Researcher: A tryptophan in a loop marks this site on the TPM domain-containing protein from Alcaligenaceae, and the binder is a nanobody.

The target sequence is: MAGNKWEWIGLDGLDGWWLSRRVFSKAMLERLTQKIHSSEQRHAGELVLAIEHDTPGHSRDTATRALEVFGRLKVWDTPLRTGLLLYISLNKHKFEIIADRGIQVEAAKWEEICSLLQSRFAAREYEQGLLQAIETIEEMLQNTCGSGAGPDDGQNHLPDAPVLL

The starting nanobody, numbered sequentially rather than by an antibody scheme, is: EVQLVESGGGLVQAGGSLRLSCAASGFSISNAFLYWYRQAPGKEREWVAAISSDGSTSYADSVKGRFTISRDNSKNTVYLQMNSLKPEDTAVYYCNVADPRSRYTLTEYWGQGTQVTVSS

Computed backbone of the complex, before any changes:
Amino acid sequence: MAGNKWEWIGLDGLDGWWLSRRVFSKAMLERLTQKIHSSEQRHAGELVLAIEHDTPGHSRDTATRALEVFGRLKVWDTPLRTGLLLYISLNKHKFEIIADRGIQVEAAKWEEICSLLQSRFAAREYEQGLLQAIETIEEMLQNTCGSGAGPDDGQNHLPDAPVLL
Amino acid sequence: EVQLVESGGGLVQAGGSLRLSCAASGFSISNAFLYWYRQAPGKEREWVAAISSDGSTSYADSVKGRFTISRDNSKNTVYLQMNSLKPEDTAVYYCNVADPRSRYTLTEYWGQGTQVTVSS
């Protein structure tokens, strides 16, 4: 399977609900929102964080589900083609990155980001891992996608708040 | 080999209509995100319309209500129906694809373009 190597060790199927209830609280999600929002005012890149506690059974793998989410959340629909999805399946203990073509970054950089996130999730440091990943991603977007003063002037925003599925 | 071949361009009077086609070969468009861009002489290439793999669409403000993007996965083809054409729509129109074949960043393909000329 060429699409997905990013997973962490957890209790199969059981953790999704517990992680959503105990770890991915409203307060945590608000802190993630503020991190994304403050950074994205400075560049044309748009990070969408999607968190799903029960990945649906009709989706055979997490990579296929991430593509469905990318489409549904309109991550493909940005003026400079600079949308980026980080998709997390809590019950599958897997995550995916899908970047639109305006984000010209070497695979090694993506793998660095994902490796750091994987390590944090393996240590049960979910919020700290996500805040670190968001900061690294946003810095990368600032360096790659230029100023937020692009043609759209920020009027066609993707959501800064994590999308719960 | 991946190819995108646009057709259907031409000369039309203002107020007229044209239907552009972009036939893809070498890959399936079924999971791809499909776009039309255009480039008028002396201007930068600009986005016109997009359609996702699930059929959701988006349009530039300058063409909303006049242009309709569609896809036919069984013919591996994307279309642009252009109605109420204006001289300002004169441009080379390009088919563009974002294909989810590689990890992380979507793979991009471009067509060679088809000329649309709208006379006043």

How do they meet?

Modeller: Structures and outcomes here all come from computational prediction, with nothing measured in a lab. The nanobody's CDR1 and CDR2 gather around that tryptophan, Trp76. CDR3 runs along the target strand ending at Ala99, and several binder side chains meet target Arg101.

Researcher: Binder Asn96, in CDR3, hydrogen-bonds to that arginine. What does N96S do?

Modeller: The variant is a poorer predicted binder. Ser96 only grazes Arg101, and binder Tyr37 loses its hydrogen bond to target Arg81. Serine is probably too short to replace the amide.

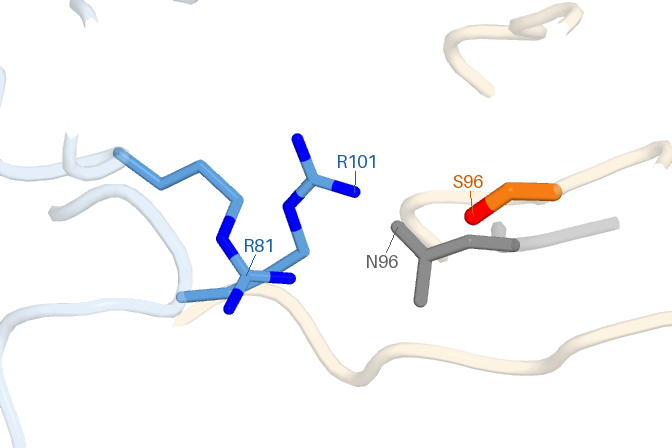
N96S near target Arg81 and Arg101, with the old side chain gray, the new one orange and target residues blue. Only one of the repeated predictions is pictured each time, with dashes for its possible hydrogen bonds; only those that persist from model to model count as bonds in the text.

Researcher: Tyr104 in CDR3 lies against target Ile97, Ala107, Trp110 and Glu111, hydrogen-bonds to Trp6 and Glu111, and pairs backbones with Ala99. What about Y104E?

Modeller: Predicted affinity decreases sharply. No reliable pose emerges, so the new contacts are unknown. A charged side chain plausibly suits neither this largely hydrophobic pocket nor the nearby Glu111.

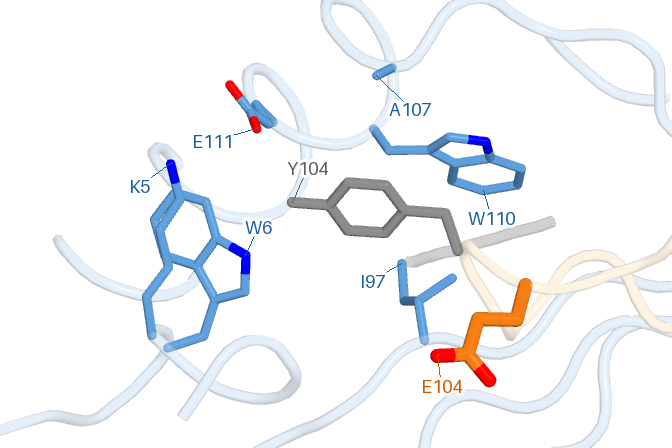
Y104E laid onto the earlier pose, with target Trp6, Ile97, Trp110 and Glu111.

Researcher: Binder Leu106 also pairs backbones with target Ala99, while resting against Phe70, Ile98 and Asp100. How does L106Y fare?

Modeller: The modelled interface deteriorates greatly. Tyr106 keeps the backbone bond and trades Asp100 for target Leu67, but the pose shifts, and binder Phe33 and Tyr35 lose their contacts with target Trp76. The larger ring probably cannot fit without displacing the nanobody.

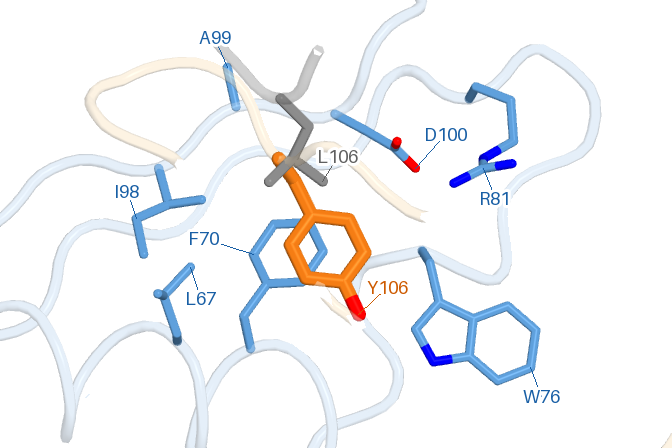
L106Y among target Leu67, Phe70, Ile98 and Ala99.

Researcher: In CDR1, Tyr35 hydrogen-bonds to the backbone of target Trp76 and to Arg101, which it also leans on. What follows from Y35Q?

Modeller: It is computed to be strongly unfavorable. In a shifted pose, Gln35 merely brushes target Leu67 and Gly71, and binder Phe33 leaves target Phe70, Gly71 and Trp76 for Thr64 and Glu68. Tyrosine's long, rigid side chain seems to bridge two target loops in a way glutamine cannot.

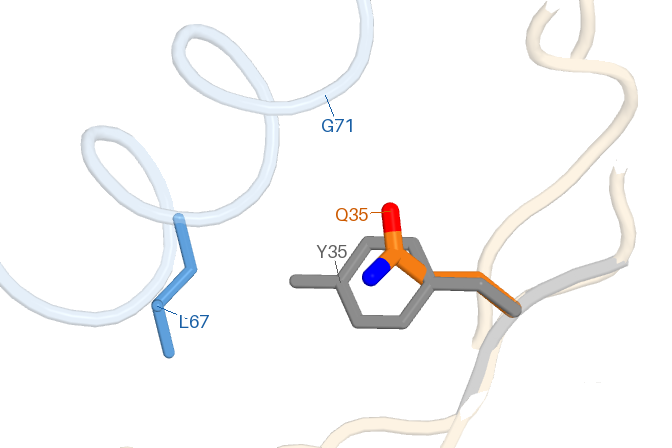
Y35Q with target Leu67 and Gly71, the old binder laid onto the new pose.

Researcher: Val97 in CDR3 hardly reaches target Arg101. What happens with V97F?

Modeller: Predicted affinity decreases, so the starting design is still the running best. Phe97 makes no consistent contact with the target, and the contacts don't explain the loss.

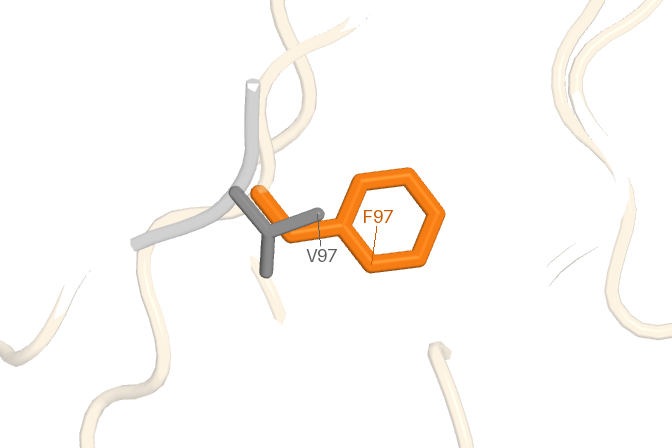
V97F, with no target residue near enough to draw.

Researcher: Ser58 in CDR2 touches target Trp76 and hydrogen-bonds to Asp77. And S58R?

Modeller: This variant is a better predicted binder and becomes the running best. Arg58 lies against both residues and forms a salt bridge with Asp77. Its reach and complementary charge may account for the gain.

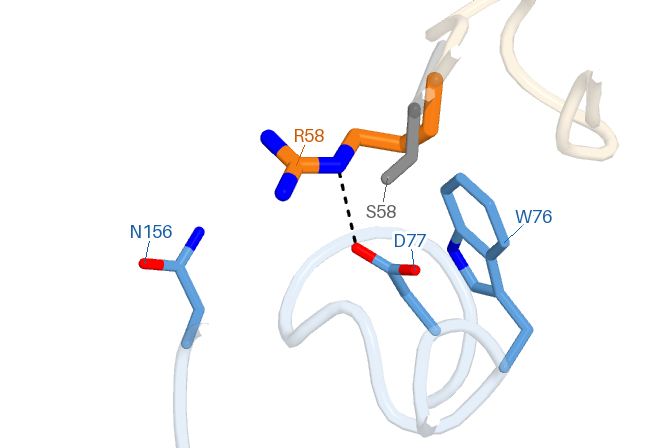
S58R beside target Trp76, Asp77 and Asn156.

Researcher: Ser52, also in CDR2, sits against target Trp76. What does S52Y give?

Modeller: A far poorer predicted binder, with no dependable pose. The space beside the tryptophan may be too tight for another ring.

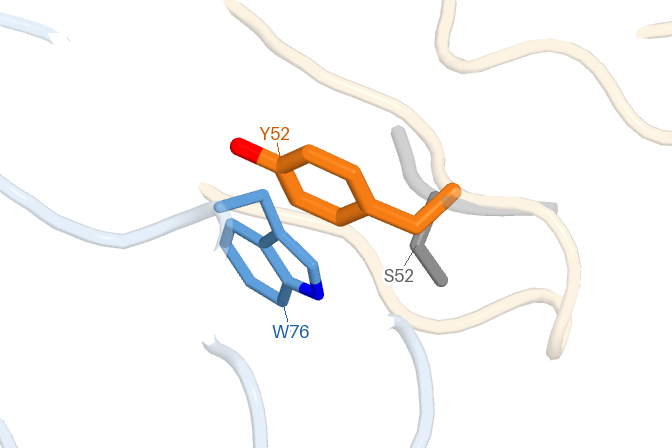
S52Y next to target Trp76.

Researcher: Arg103 in CDR3 forms a salt bridge with target Glu111 but lies near the like-charged Lys5. How does R103P compare?

Modeller: Predicted affinity is essentially unchanged, and the arginine stays. Pro103 touches target Ala2, while binder Thr105 gains a hydrogen bond to target Trp110. Those contacts and relief from repulsion may offset the lost salt bridge.

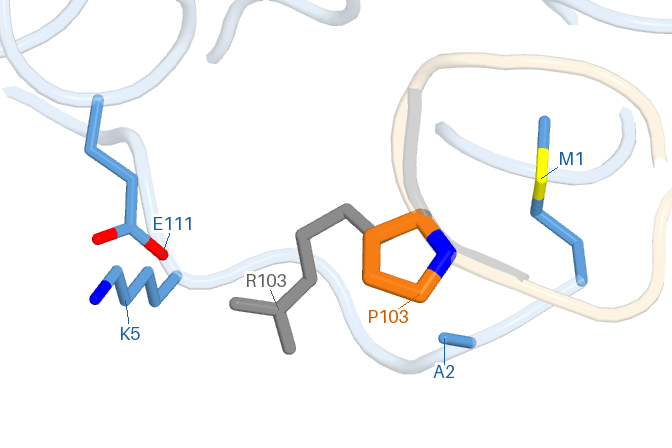
R103P with target Ala2, Lys5 and Glu111.

Researcher: Back to binder Tyr104, in its pocket by target Trp6, Ile97 and Trp110. What about Y104S?

Modeller: The substitution is computed to be highly unfavorable. Ser104 retains only the backbone bond to target Ala99 and contact with Trp110. Binder Arg103 picks up target Trp6 and Glu96, but CDR1 loses contacts with target Leu67. Taken with the glutamate variant, this suggests that the pocket needs filling, and that avoiding a charge is not enough.

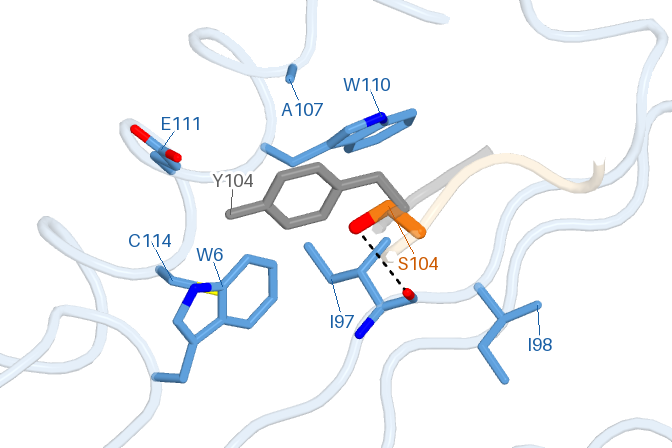
Y104S among target Trp6, Ile97, Ala107, Trp110 and Glu111.

Researcher: Ser53 in CDR2 has no lasting contact with the target. What is the effect of S53N?

Modeller: The modelled interface improves, and the running best now carries S53N+S58R. Asn53 hydrogen-bonds to the backbone of target Leu67. The longer amide probably spans a gap that serine cannot.

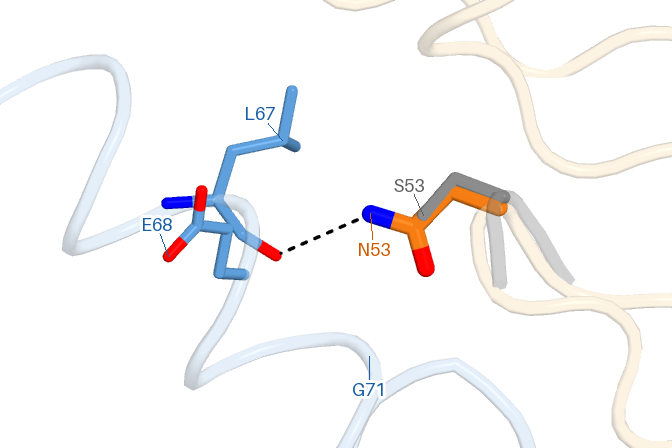
S53N near target Leu67, Glu68 and Gly71.

Researcher: In this design, binder Arg103 hydrogen-bonds to the backbone of target Gly3. What does R103P do here?

Modeller: It is computed to be neutral and is not kept. Pro103 just skims target Ala2, which suggests that the bond to the target's N-terminal segment contributes little.

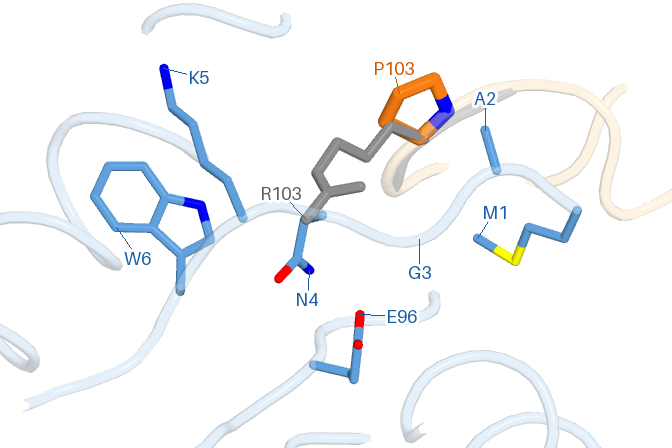
R103P beside target Ala2, Gly3 and Lys5.

Researcher: Binder Asn96 still hydrogen-bonds to target Arg101. How about N96P?

Modeller: Predicted affinity decreases. Pro96 has no stable target contact, and binder Tyr35 loses its bond to the backbone of target Trp76. As with serine, losing the amide's bond to Arg101 is a likely cause, and proline may also strain the backbone.

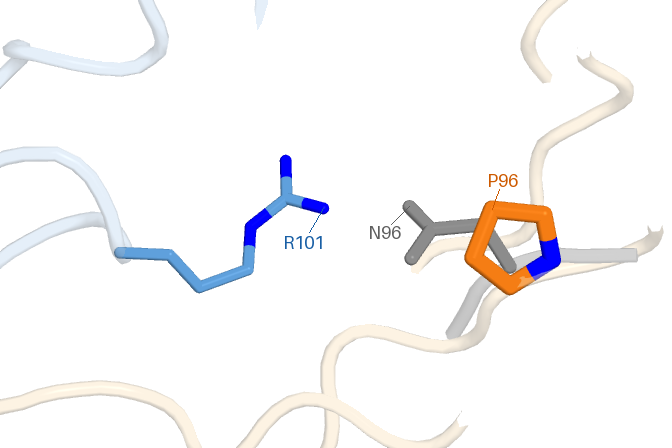
N96P with target Arg101.

Researcher: Binder Arg58 now contacts target Trp76, makes its salt bridge with Asp77 and hydrogen-bonds to Asn156. What comes of the reversal, R58S?

Modeller: The modelled interface holds about level, and Arg58 remains in the running best. Ser58 again touches Trp76 and hydrogen-bonds to Asp77. Arginine's earlier advantage may matter less once Asn53 is present, though the contacts don't show why.

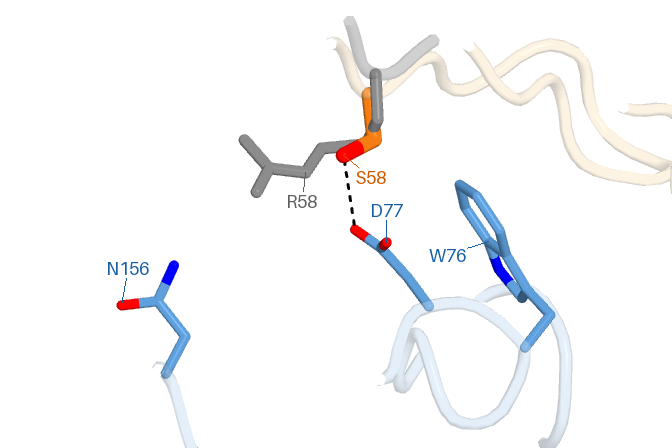
R58S near target Trp76, Asp77 and Asn156.

Researcher: Binder Ser52 still rests on target Trp76, now with Asn53 as its neighbor. How does S52Y fare in this setting?

Modeller: The modelled interface deteriorates severely. Tyr52 contacts target Gly71 and Trp76, hydrogen-bonding to the latter, and binder Tyr35 and Trp47 come to lean on that tryptophan. However, binder Phe33 loses contact with it, and Tyr35 loses its bond to the Trp76 backbone. The added bulk seems to disrupt an arrangement worth more than the new contacts.

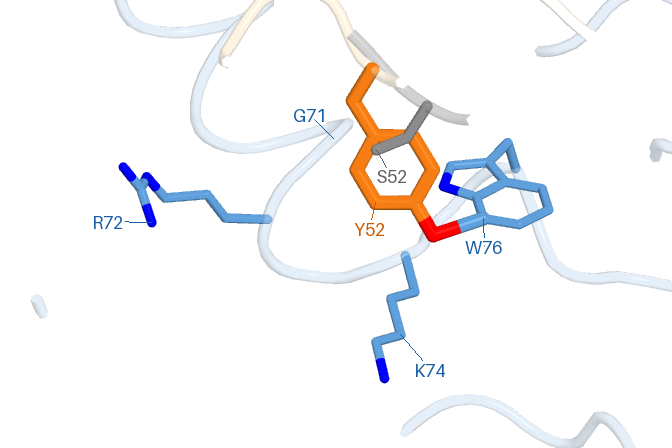
S52Y with target Gly71, Lys74 and Trp76.

Researcher: Pro100 in CDR3 lies against target Leu67. What about P100F?

Modeller: The variant is a comparable predicted binder, so proline stays. Phe100 keeps Leu67 and adds target Met1 and Ile98, but binder Tyr35 and Arg103 lose their hydrogen bonds to the target's backbone. The gains and losses may cancel.

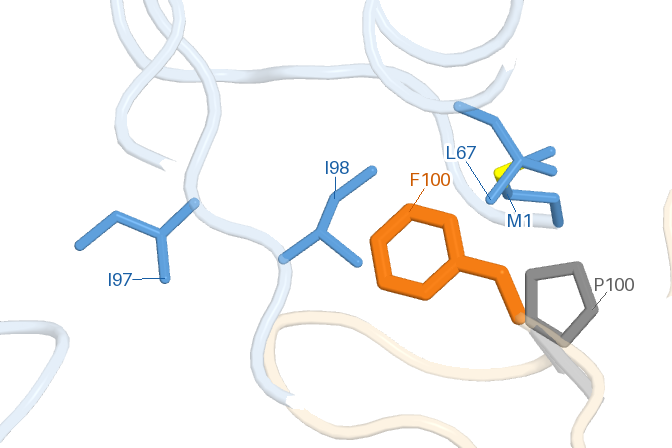
P100F among target Met1, Leu67 and Ile98.

Researcher: Asp54 in CDR2 makes only glancing contact with target Arg72. And D54S?

Modeller: Predicted affinity stays about the same, and the substitution is not carried forward. Ser54 has no persistent target contact. The opposite charges were probably too loosely paired to matter.

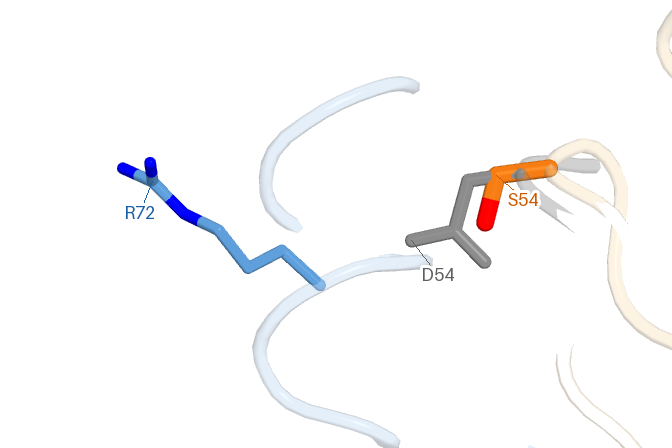
D54S near target Arg72.

Researcher: Glu108 in CDR3 lies against target Arg101 and forms a salt bridge with it. What does E108R do?

Modeller: Predicted affinity decreases steeply, and the nanobody can't be placed with confidence. Reversing the charge presumably turns attraction into repulsion beside target Arg101 and Arg81.

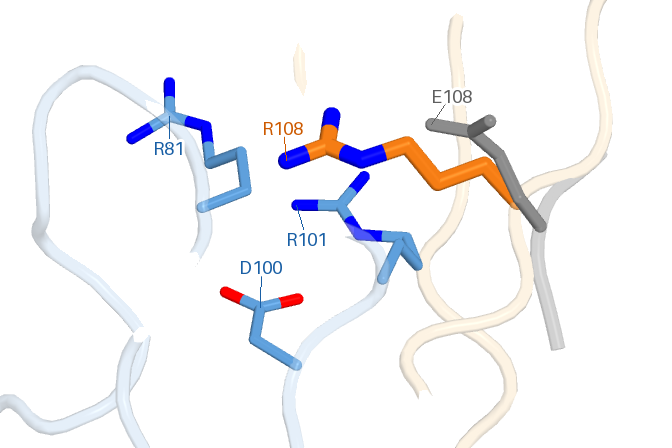
E108R laid onto the earlier pose, with target Arg81, Asp100 and Arg101.

Researcher: What does S52G do, where the binder's serine meets target Trp76?

Modeller: The modelled interface is about as good as before, and serine is retained. Gly52 scarcely reaches Trp76, while binder Tyr35 gains packing against it. Set beside the tyrosine variants, this suggests that small size matters more here than the hydroxyl.

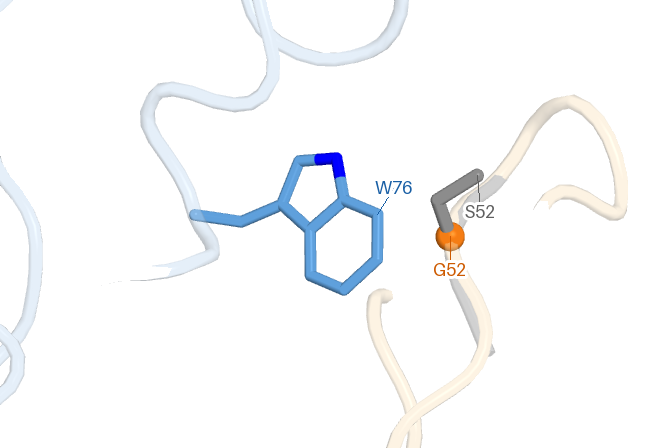
S52G beside target Trp76.

Researcher: Which design is best overall?

Modeller: The one carrying S53N+S58R, both in CDR2. It is a far better predicted binder than the start, with a confidently modelled interface.

Its sequence is: EVQLVESGGGLVQAGGSLRLSCAASGFSISNAFLYWYRQAPGKEREWVAAISNDGSTRYADSVKGRFTISRDNSKNTVYLQMNSLKPEDTAVYYCNVADPRSRYTLTEYWGQGTQVTVSS

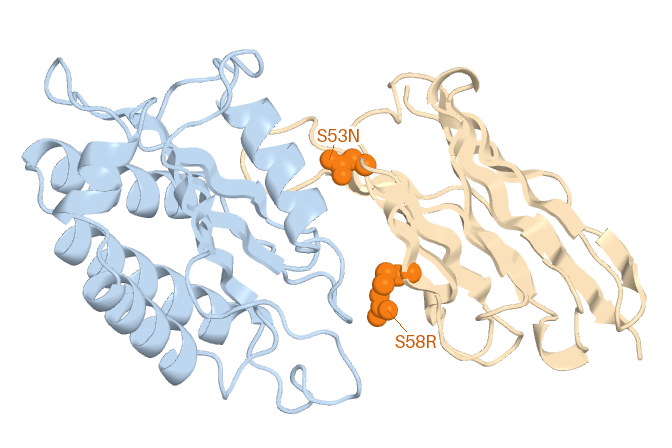
The whole final complex, with the target pale blue, the binder pale orange and the side chains from S53N+S58R as orange spheres.

Researcher: What does this target want from a binder?

Modeller: The predictions favor a CDR3 that pairs with the backbone of target Ala99, with tyrosine at 104 filling the pocket by target Trp110 and a leucine-sized side chain at 106. Around target Arg101, they favor the binder's acidic Glu108, the amide of Asn96, and Tyr35, which also reaches the backbone of target Trp76.

That tryptophan appears best served by binder Phe33 alongside a small residue at 52. Asparagine at binder position 53 adds a hydrogen bond to the target's backbone. Arginine at 58 complements target Asp77, although serine does about as well once Asn53 is present. Binder positions 54, 100 and 103 tolerate the substitutions tried.

The predictions argue against aromatic bulk at binder positions 52, 97 and 106, a positive charge at 108, serine or proline at 96, and smaller polar replacements for the tyrosines at 35 and 104.